# Reading the interface of a minibinder for a Streptomyces rhamnosidase-domain protein

The target is an alpha-L-rhamnosidase C-terminal domain-containing protein from Streptomyces, possibly just one domain of it. The binder has 91 residues.

Target sequence: DWMFQNIGGLSAVEPGYKRSRIAPVPGGDLTRGSGSLHTVHGLLSSRWTDRDGVFTLKVTVPVNTVAEVHVPADTRRAVTEGGRPADKAKGVRFLRMEHGAAVFQVGSGTYDFAAGPDSH

Starting binder sequence: NNSSSGPLTLTFIMEQDIGGESFEIEVSLVAEKADGKKKKISVKKVEKALSSHEEMALSYLGDSPKLEKKIKKAFKKLKAQALETVKAFNQ

Folding the sequences together gives this model.
Amino acid sequence: DWMFQNIGGLSAVEPGYKRSRIAPVPGGDLTRGSGSLHTVHGLLSSRWTDRDGVFTLKVTVPVNTVAEVHVPADTRRAVTEGGRPADKAKGVRFLRMEHGAAVFQVGSGTYDFAAGPDSH
Amino acid sequence: NNSSSGPLTLTFIMEQDIGGESFEIEVSLVAEKADGKKKKISVKKVEKALSSHEEMALSYLGDSPKLEKKIKKAFKKLKAQALETVKAFNQ
């Protein structure tokens, strides 16, 4: 099964665009996790914490890359980025709710997602 | 032995040279002890967490069958190492 993307949306972007799916799986006894891929085009990474009912996720996306970021949350309204509602955050576009996560599309940059009752 | 009463940090680092590009793959997971008796770390949760990082890498590297095969092979080894480490810790 291919990584599913909205082909209509991505087919309109410039050739050579990279895509990534960032979908951390927290829970149980796992309270922190991270993963990175260091490339010649930059760092692709995620770093999450899951503590005291608050989930955080720092994401770095290299240039010429669009990422689908899955933030564990019960609703889209529970998610912030950079301290503001994620669906109003610059460069962050809500796509859908899927399997207990809010899914956002982001371009290159660094993003600070949080989900929880009142993460700040 | 009681040496495992603190947090367990699992760190896996591997380097891949794929298609003339060098990729450093680093994964780190932290399990924190619960109150009372030591809790066993879920092997299934560790495997799922590693698989999410694998998907991040595979989705980024595109549709090259050669690159896909190399990344899957690297993560198979990483998961096997993680499984052994977690099982040893749980004993």
């Amino acid at each position: 099964d291919w990584m599913f993307q909205n082909i209509g949306g991505l087919s309109a972007v410039e050739p050579g665009y990279k895509r990534s799916r960032i979908a951390p799986v927290p829970g149980g006894d796992l309270t922190r996790g991270s993963g990175s891929l260091h490339t010649v085009h930059g760092l692709l990474s995620s770093r999450w914490t899951d503590r005291d009912g608050v989930f955080t996720l720092k994401v770095t996306v290299p240039v010429n890359t669009v990422a689908e970021v899955h933030v564990p949350a019960d609703t889209r309204r529970a998610v912030t980025e950079g301290g503001r509602p994620a669906d109003k955050a610059k460069g962050v576009r809500f796509l859908r709710m899927e399997h207990g996560a809010a899914v956002f599309q982001v371009g290159s940059g660094t993003y600070d997602f949080a989900a929880g009752p009142d993460s700040h | 032995n009681n040496s495992s009463s603190g947090p367990l940090t699992l760190t896996f680092i591997m380097e891949q040279d794929i298609g003339g590009e060098s990729f450093e793959i680093e994964v780190s997971l932290v399990a924190e002890k619960a109150d009372g008796k030591k809790k066993k770390i879920s092997v299934k949760k560790v495997e799922k967490a590693l698989s999410s990082h694998e998907e991040m890498a595979l989705s980024y590297l595109g549709d090259s069958p050669k690159l896909e095969k190399k990344i899957k092979k690297a993560f198979k080894k990483l998961k096997a190492q993680a499984l052994e480490t977690v099982k040893a810790f749980n004993q």

At the site, the binder's second strand pairs with the target strand running from Thr31 to His38 through backbone hydrogen bonds. Alongside it, the binder's first helix covers a largely nonpolar patch that includes target Ile22, Gly35, Leu37 and Leu44.

None of these binders has been made or assayed; all structures and binding effects are predictions. Each design is built from, and compared with, the current lead, initially the starting binder.

## 1. p.Glu24Phe and p.Ala57Glu

With p.Glu24Phe and p.Ala57Glu, predicted binding is greatly reduced. Originally, binder Glu24 on the strand pairs with target His38, while binder Ala57 on the helix grazes target Leu37. The variant cannot be placed reliably on the target. A charge beside leucine may be costly, but this pair cannot separate the two effects. Neither change is kept.

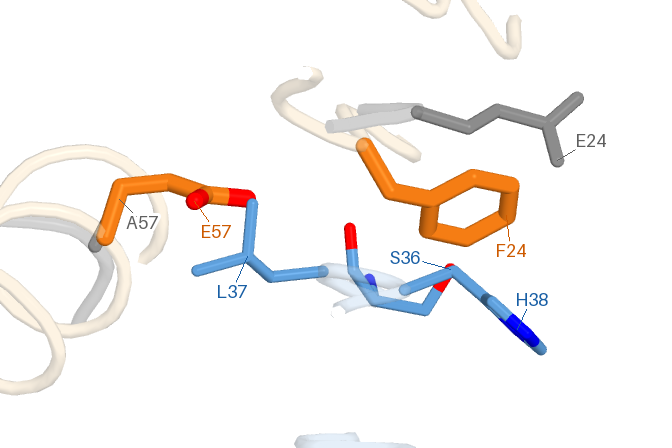
Changes p.Glu24Phe and p.Ala57Glu overlaid on the earlier pose, with old side chains gray, new ones orange, and target Ser36, Leu37 and His38 blue. The close-ups each come from a single predicted structure, whose polar contacts are dashed; the text follows the consensus of the predictions, so the two can differ.

## 2. p.His53Phe

The change p.His53Phe gives a far better predicted binder. On the binder's first helix, histidine rests against target Gly35, whereas phenylalanine spreads across Gly33, Ser34 and Gly35. Glycines leave the backbone exposed, probably offering a flat surface that suits a larger, nonpolar ring. This becomes the current lead.

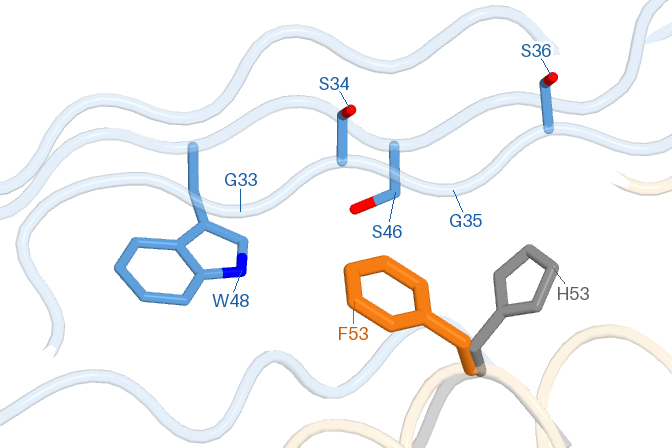
The change p.His53Phe beside target Gly33, Ser34, Gly35 and Trp48.

## 3. p.Glu24Gln and p.Ala31Glu

Combining p.Glu24Gln and p.Ala31Glu has a strongly negative predicted effect. Binder Gln24 touches target His38 but lacks the earlier backbone hydrogen bond. Binder Glu31, like alanine, lies against target Asp29, now placing two acids together, and binder Glu32 loses its backbone bond to Asp29. The strand pairing seems to loosen at both ends, and both changes are discarded.

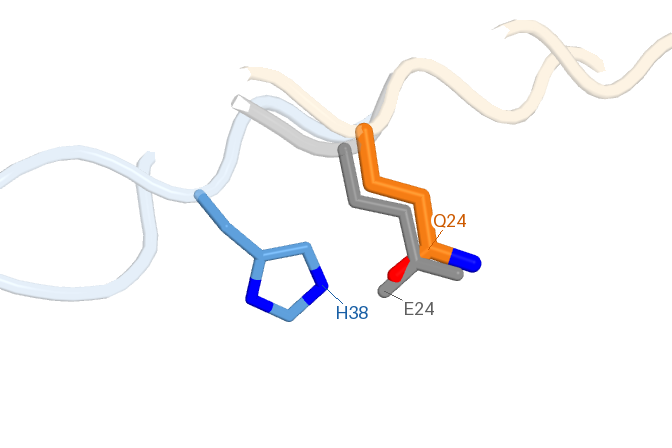
The change p.Glu24Gln beside target His38.

## 4. p.Glu21Val

After p.Glu21Val, predicted binding is essentially unchanged. This binder strand position gives up its contact with target Val40, while binder Glu32 gains a hydrogen bond to target Thr31. The Val40 contact appears dispensable, and the current lead stays.

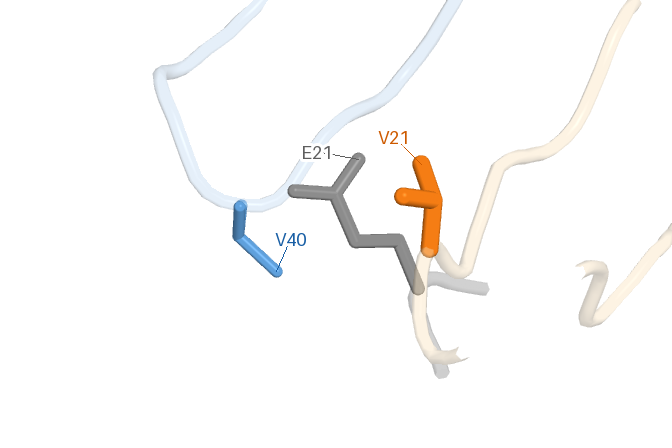
The change p.Glu21Val near target Val40.

## 5. p.Leu61Arg

The p.Leu61Arg design is predicted to bind much more weakly. Leucine on the binder helix sits against target Leu37; arginine only brushes Leu37 and Lys18. Binder Met56 also loses its backbone hydrogen bond to target Ser20. Trading nonpolar contact for a positive charge near lysine plausibly explains the loss, and Leu61 is retained.

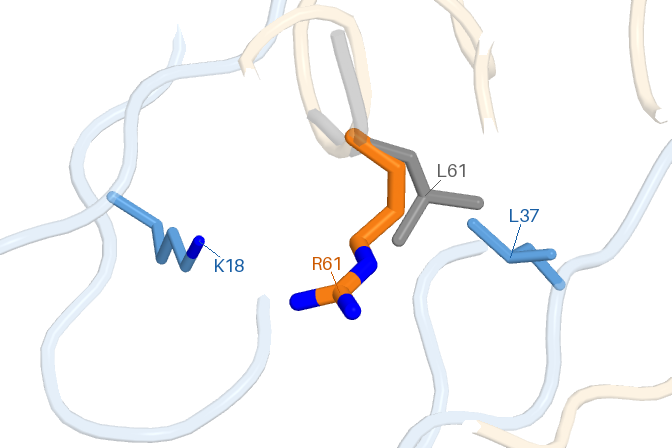
The change p.Leu61Arg with target Lys18 and Leu37.

## 6. p.Ile41Asn and p.Ala49Phe

Together, p.Ile41Asn and p.Ala49Phe make a far poorer predicted binder. Beforehand, Ile41 in a binder loop lightly touches target Asp29, and Ala49 on the helix just reaches target Val25 and Leu30. No dependable bound arrangement emerges afterward. The ring may be too bulky, or the loop may need isoleucine. Both changes are dropped.

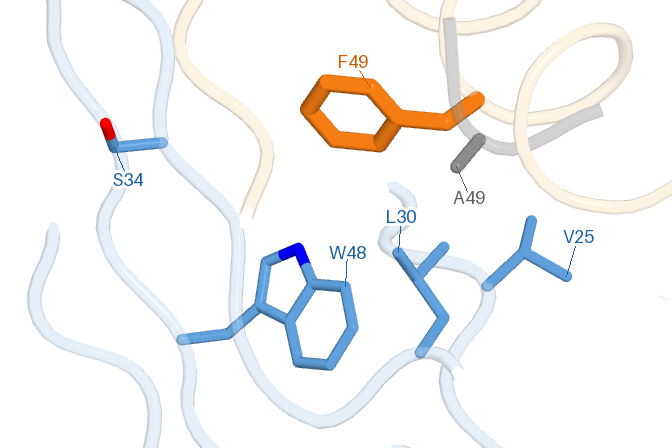
The change p.Ala49Phe among target Val25, Leu30, Ser34 and Trp48.

## 7. p.Ala57Glu

On its own, p.Ala57Glu sharply reduces predicted binding. Binder Ala57 lies at the edge of target Leu37, and with glutamate the binder's placement again becomes uncertain. Burying a carboxylate against a nonpolar surface is the likely cost, and it could also account for design 1. The current lead stands.

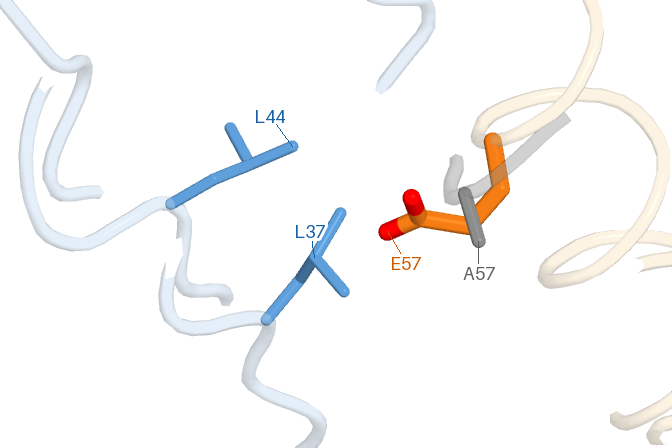
The change p.Ala57Glu overlaid on the earlier pose, near target Leu37 and Leu44.

## 8. p.Leu29Ala and p.Met56Phe

A design carrying p.Leu29Ala and p.Met56Phe is predicted to bind far worse. In the current lead, binder Leu29 on the strand skims target Arg32, Gly33 and Trp48, while Met56 on the helix nestles among target Ile22, Gly35 and Leu44. The variant has no trustworthy docked position. A rigid ring may not fit where flexible methionine does, or trimming leucine may unsettle the strand. Neither change survives.

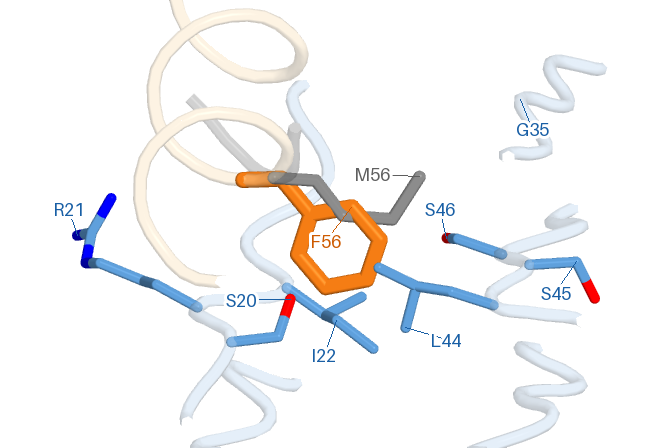
The change p.Met56Phe overlaid on the earlier pose, among target Ser20, Ile22, Gly35 and Leu44.

## 9. p.Ala57Phe and p.Thr85Gln

With p.Ala57Phe and p.Thr85Gln, predicted binding is improved. Where alanine scarcely reaches target Leu37, binder Phe57 covers Gly35, Ser36 and Leu37. Binder Lys45 and Met56 gain contacts with target Val25 and Ser46, respectively, although binder Ser59 stops leaning on target Arg21. Position 85, on the binder's second helix, makes no lasting target contact with either side chain. The added nonpolar packing is therefore the likelier cause, though it is not isolated. Both changes enter the current lead.

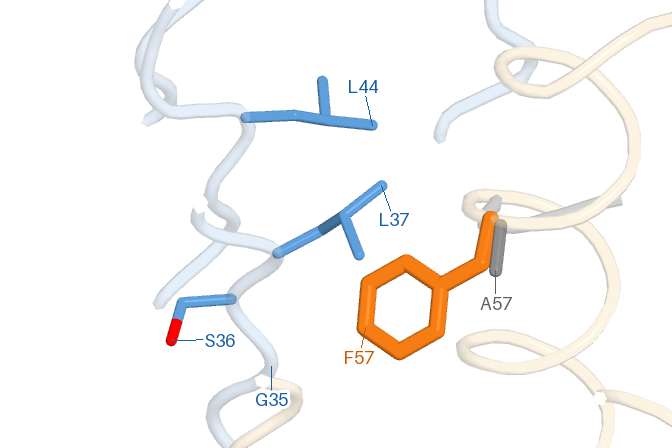
The change p.Ala57Phe with target Gly35, Ser36, Leu37 and Leu44.

## 10. p.Phe23Lys and p.Phe57Val

For p.Phe23Lys with p.Phe57Val, the predicted effect is strongly negative. Phe23 on the binder strand lies against target Leu37 and Thr39, whereas lysine makes only glancing contacts. Binder Val57 hardly reaches Leu37. Other contacts shift too: binder Tyr60 trades target Pro62 for Thr39, and binder Lys45 loses target Val25 and Pro26. Removing both rings probably leaves Leu37 poorly covered, and the pair is rejected.

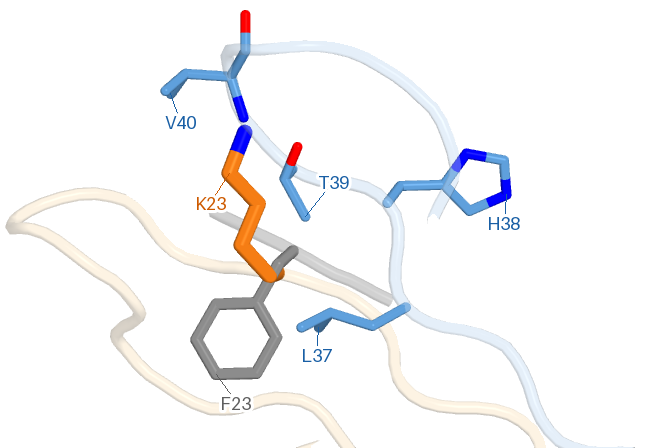
The change p.Phe23Lys beside target Leu37, His38, Thr39 and Val40.

## 11. p.Phe57Ile and p.Tyr60Phe

The pair p.Phe57Ile and p.Tyr60Phe leaves predicted binding about the same. Binder Ile57 still presses on target Leu37, though no longer on Gly35 or Ser36. Further along the helix, Phe60 keeps tyrosine's contacts with target Lys18, Leu37, Leu44, Pro62 and Thr65, adds Ser20, and loses a backbone bond with Arg19. Preserved nonpolar packing may explain the tolerance. Neither change is adopted.

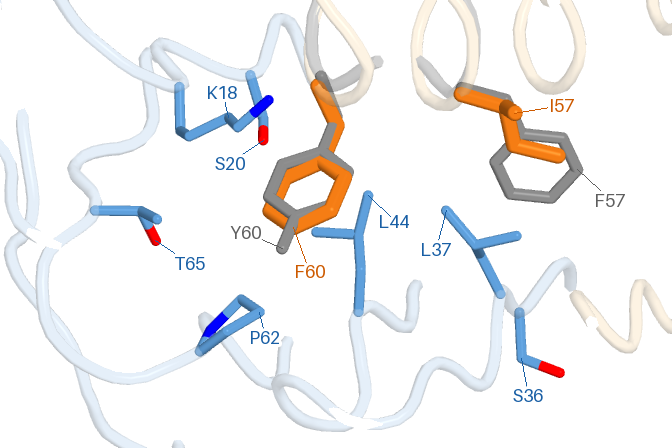
Changes p.Tyr60Phe and p.Phe57Ile among target Lys18, Leu37, Leu44, Pro62 and Thr65.

## 12. p.Phe23Tyr and p.Leu67Lys

With p.Phe23Tyr and p.Leu67Lys, the design is predicted to bind more tightly. Binder Tyr23 meets target Leu37 and Thr39 just as phenylalanine does, and position 67 on the second helix has no persistent target contact before or after. Binder Ser52 newly touches target Val25, but the contacts do not clearly explain the gain. Both changes join the current lead.

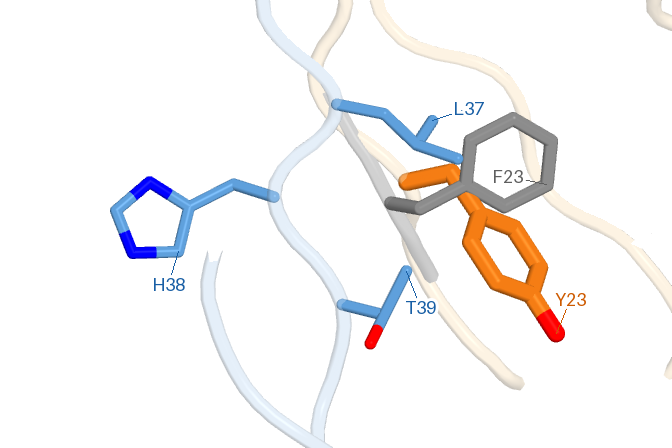
The change p.Phe23Tyr beside target Leu37, His38 and Thr39.

## 13. p.Ser22Pro

The change p.Ser22Pro has a roughly neutral predicted effect. Serine on the binder strand brushes target His38 and Thr39, and proline does likewise while also grazing Val40. Proline often disrupts strands, but may be tolerated here because it falls outside the stretch paired with the target. Ser22 stays.

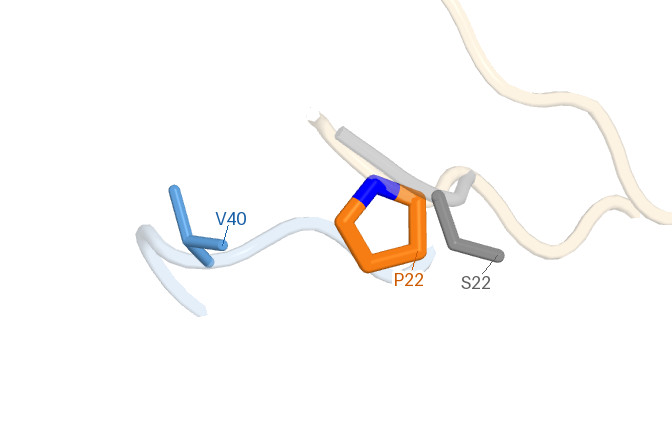
The change p.Ser22Pro near target Val40.

## 14. p.Glu32Arg and p.Leu61Val

Introducing p.Glu32Arg and p.Leu61Val yields a much poorer predicted binder. In the binder loop, Arg32 keeps the backbone bond with target Asp29 but loses glutamate's hydrogen bond and packing with Thr31. On the helix, the shorter Val61 nearly loses touch with target Leu37. That echoes design 5, although either change could be responsible. Both are set aside.

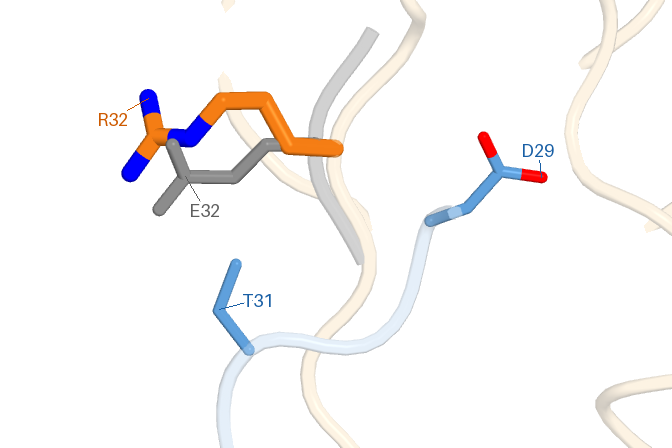
The change p.Glu32Arg with target Asp29 and Thr31.

## 15. p.Glu26Arg

Following p.Glu26Arg, predicted binding is effectively unchanged. This binder strand position bonds to target Ser36 through its backbone with either side chain, which probably explains why reversing the charge matters little. Glu26 remains.

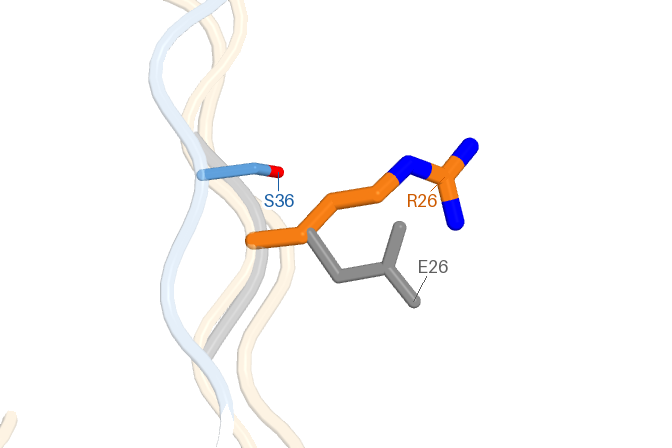
The change p.Glu26Arg opposite target Ser36.

## 16. p.Gln81Ser

The p.Gln81Ser design is predicted to bind about as well as the current lead. Neither side chain, on the binder's second helix, makes sustained contact with the target. The change is not carried forward.

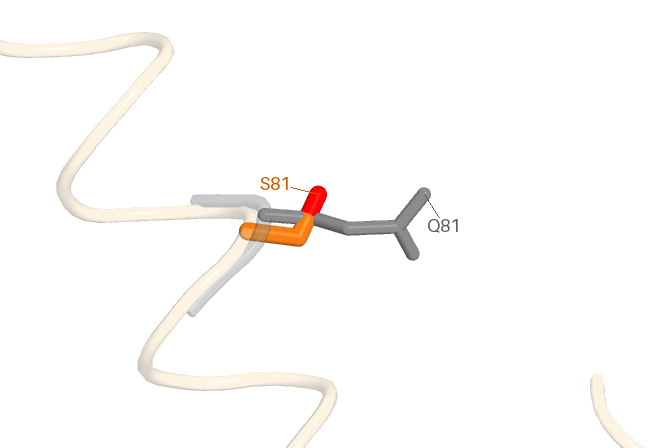
The change p.Gln81Ser, with no target residue close enough to draw.

## The final design and what the target wants

Design 12 is the best overall and a far better predicted binder than the start. It carries p.Phe23Tyr, p.His53Phe, p.Ala57Phe, p.Leu67Lys and p.Thr85Gln, and its interface is modelled with confidence.

Final binder sequence: NNSSSGPLTLTFIMEQDIGGESYEIEVSLVAEKADGKKKKISVKKVEKALSSFEEMFLSYLGDSPKKEKKIKKAFKKLKAQALEQVKAFNQ

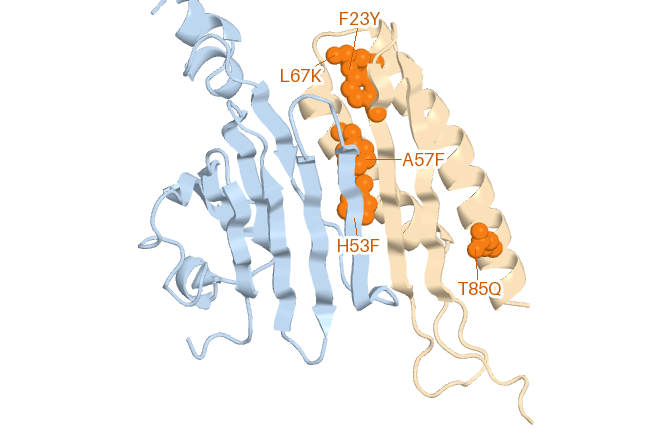
The whole final complex, with the target pale blue, the binder pale orange, and side chains that differ from the start as orange spheres.

The predictions favor a binder strand whose backbone, at positions 24, 26, 28 and 30, pairs with the target from His38 back to Thr31, followed by binder Glu32 holding target Asp29 and Thr31. Position 26 accepts either charge, and the changes at 21, 22 and 81 matter little.

Beside that strand, they favor nonpolar coverage. Binder Phe53 lies over target Gly33 to Gly35, the clearest single gain, and binder Met56 fits against target Ile22 and Leu44. Around target Leu37, the favored binder has an aromatic ring at 23, phenylalanine or perhaps isoleucine at 57, a ring at 60 and leucine at 61.

The predictions argue most directly against charge beside Leu37, specifically binder Glu57 or Arg61. With less certainty, because the changes come in pairs, they also disfavor rings at binder positions 49 and 56, valine at 57 or 61, lysine at 23, and changes that loosen the ends of the strand pairing.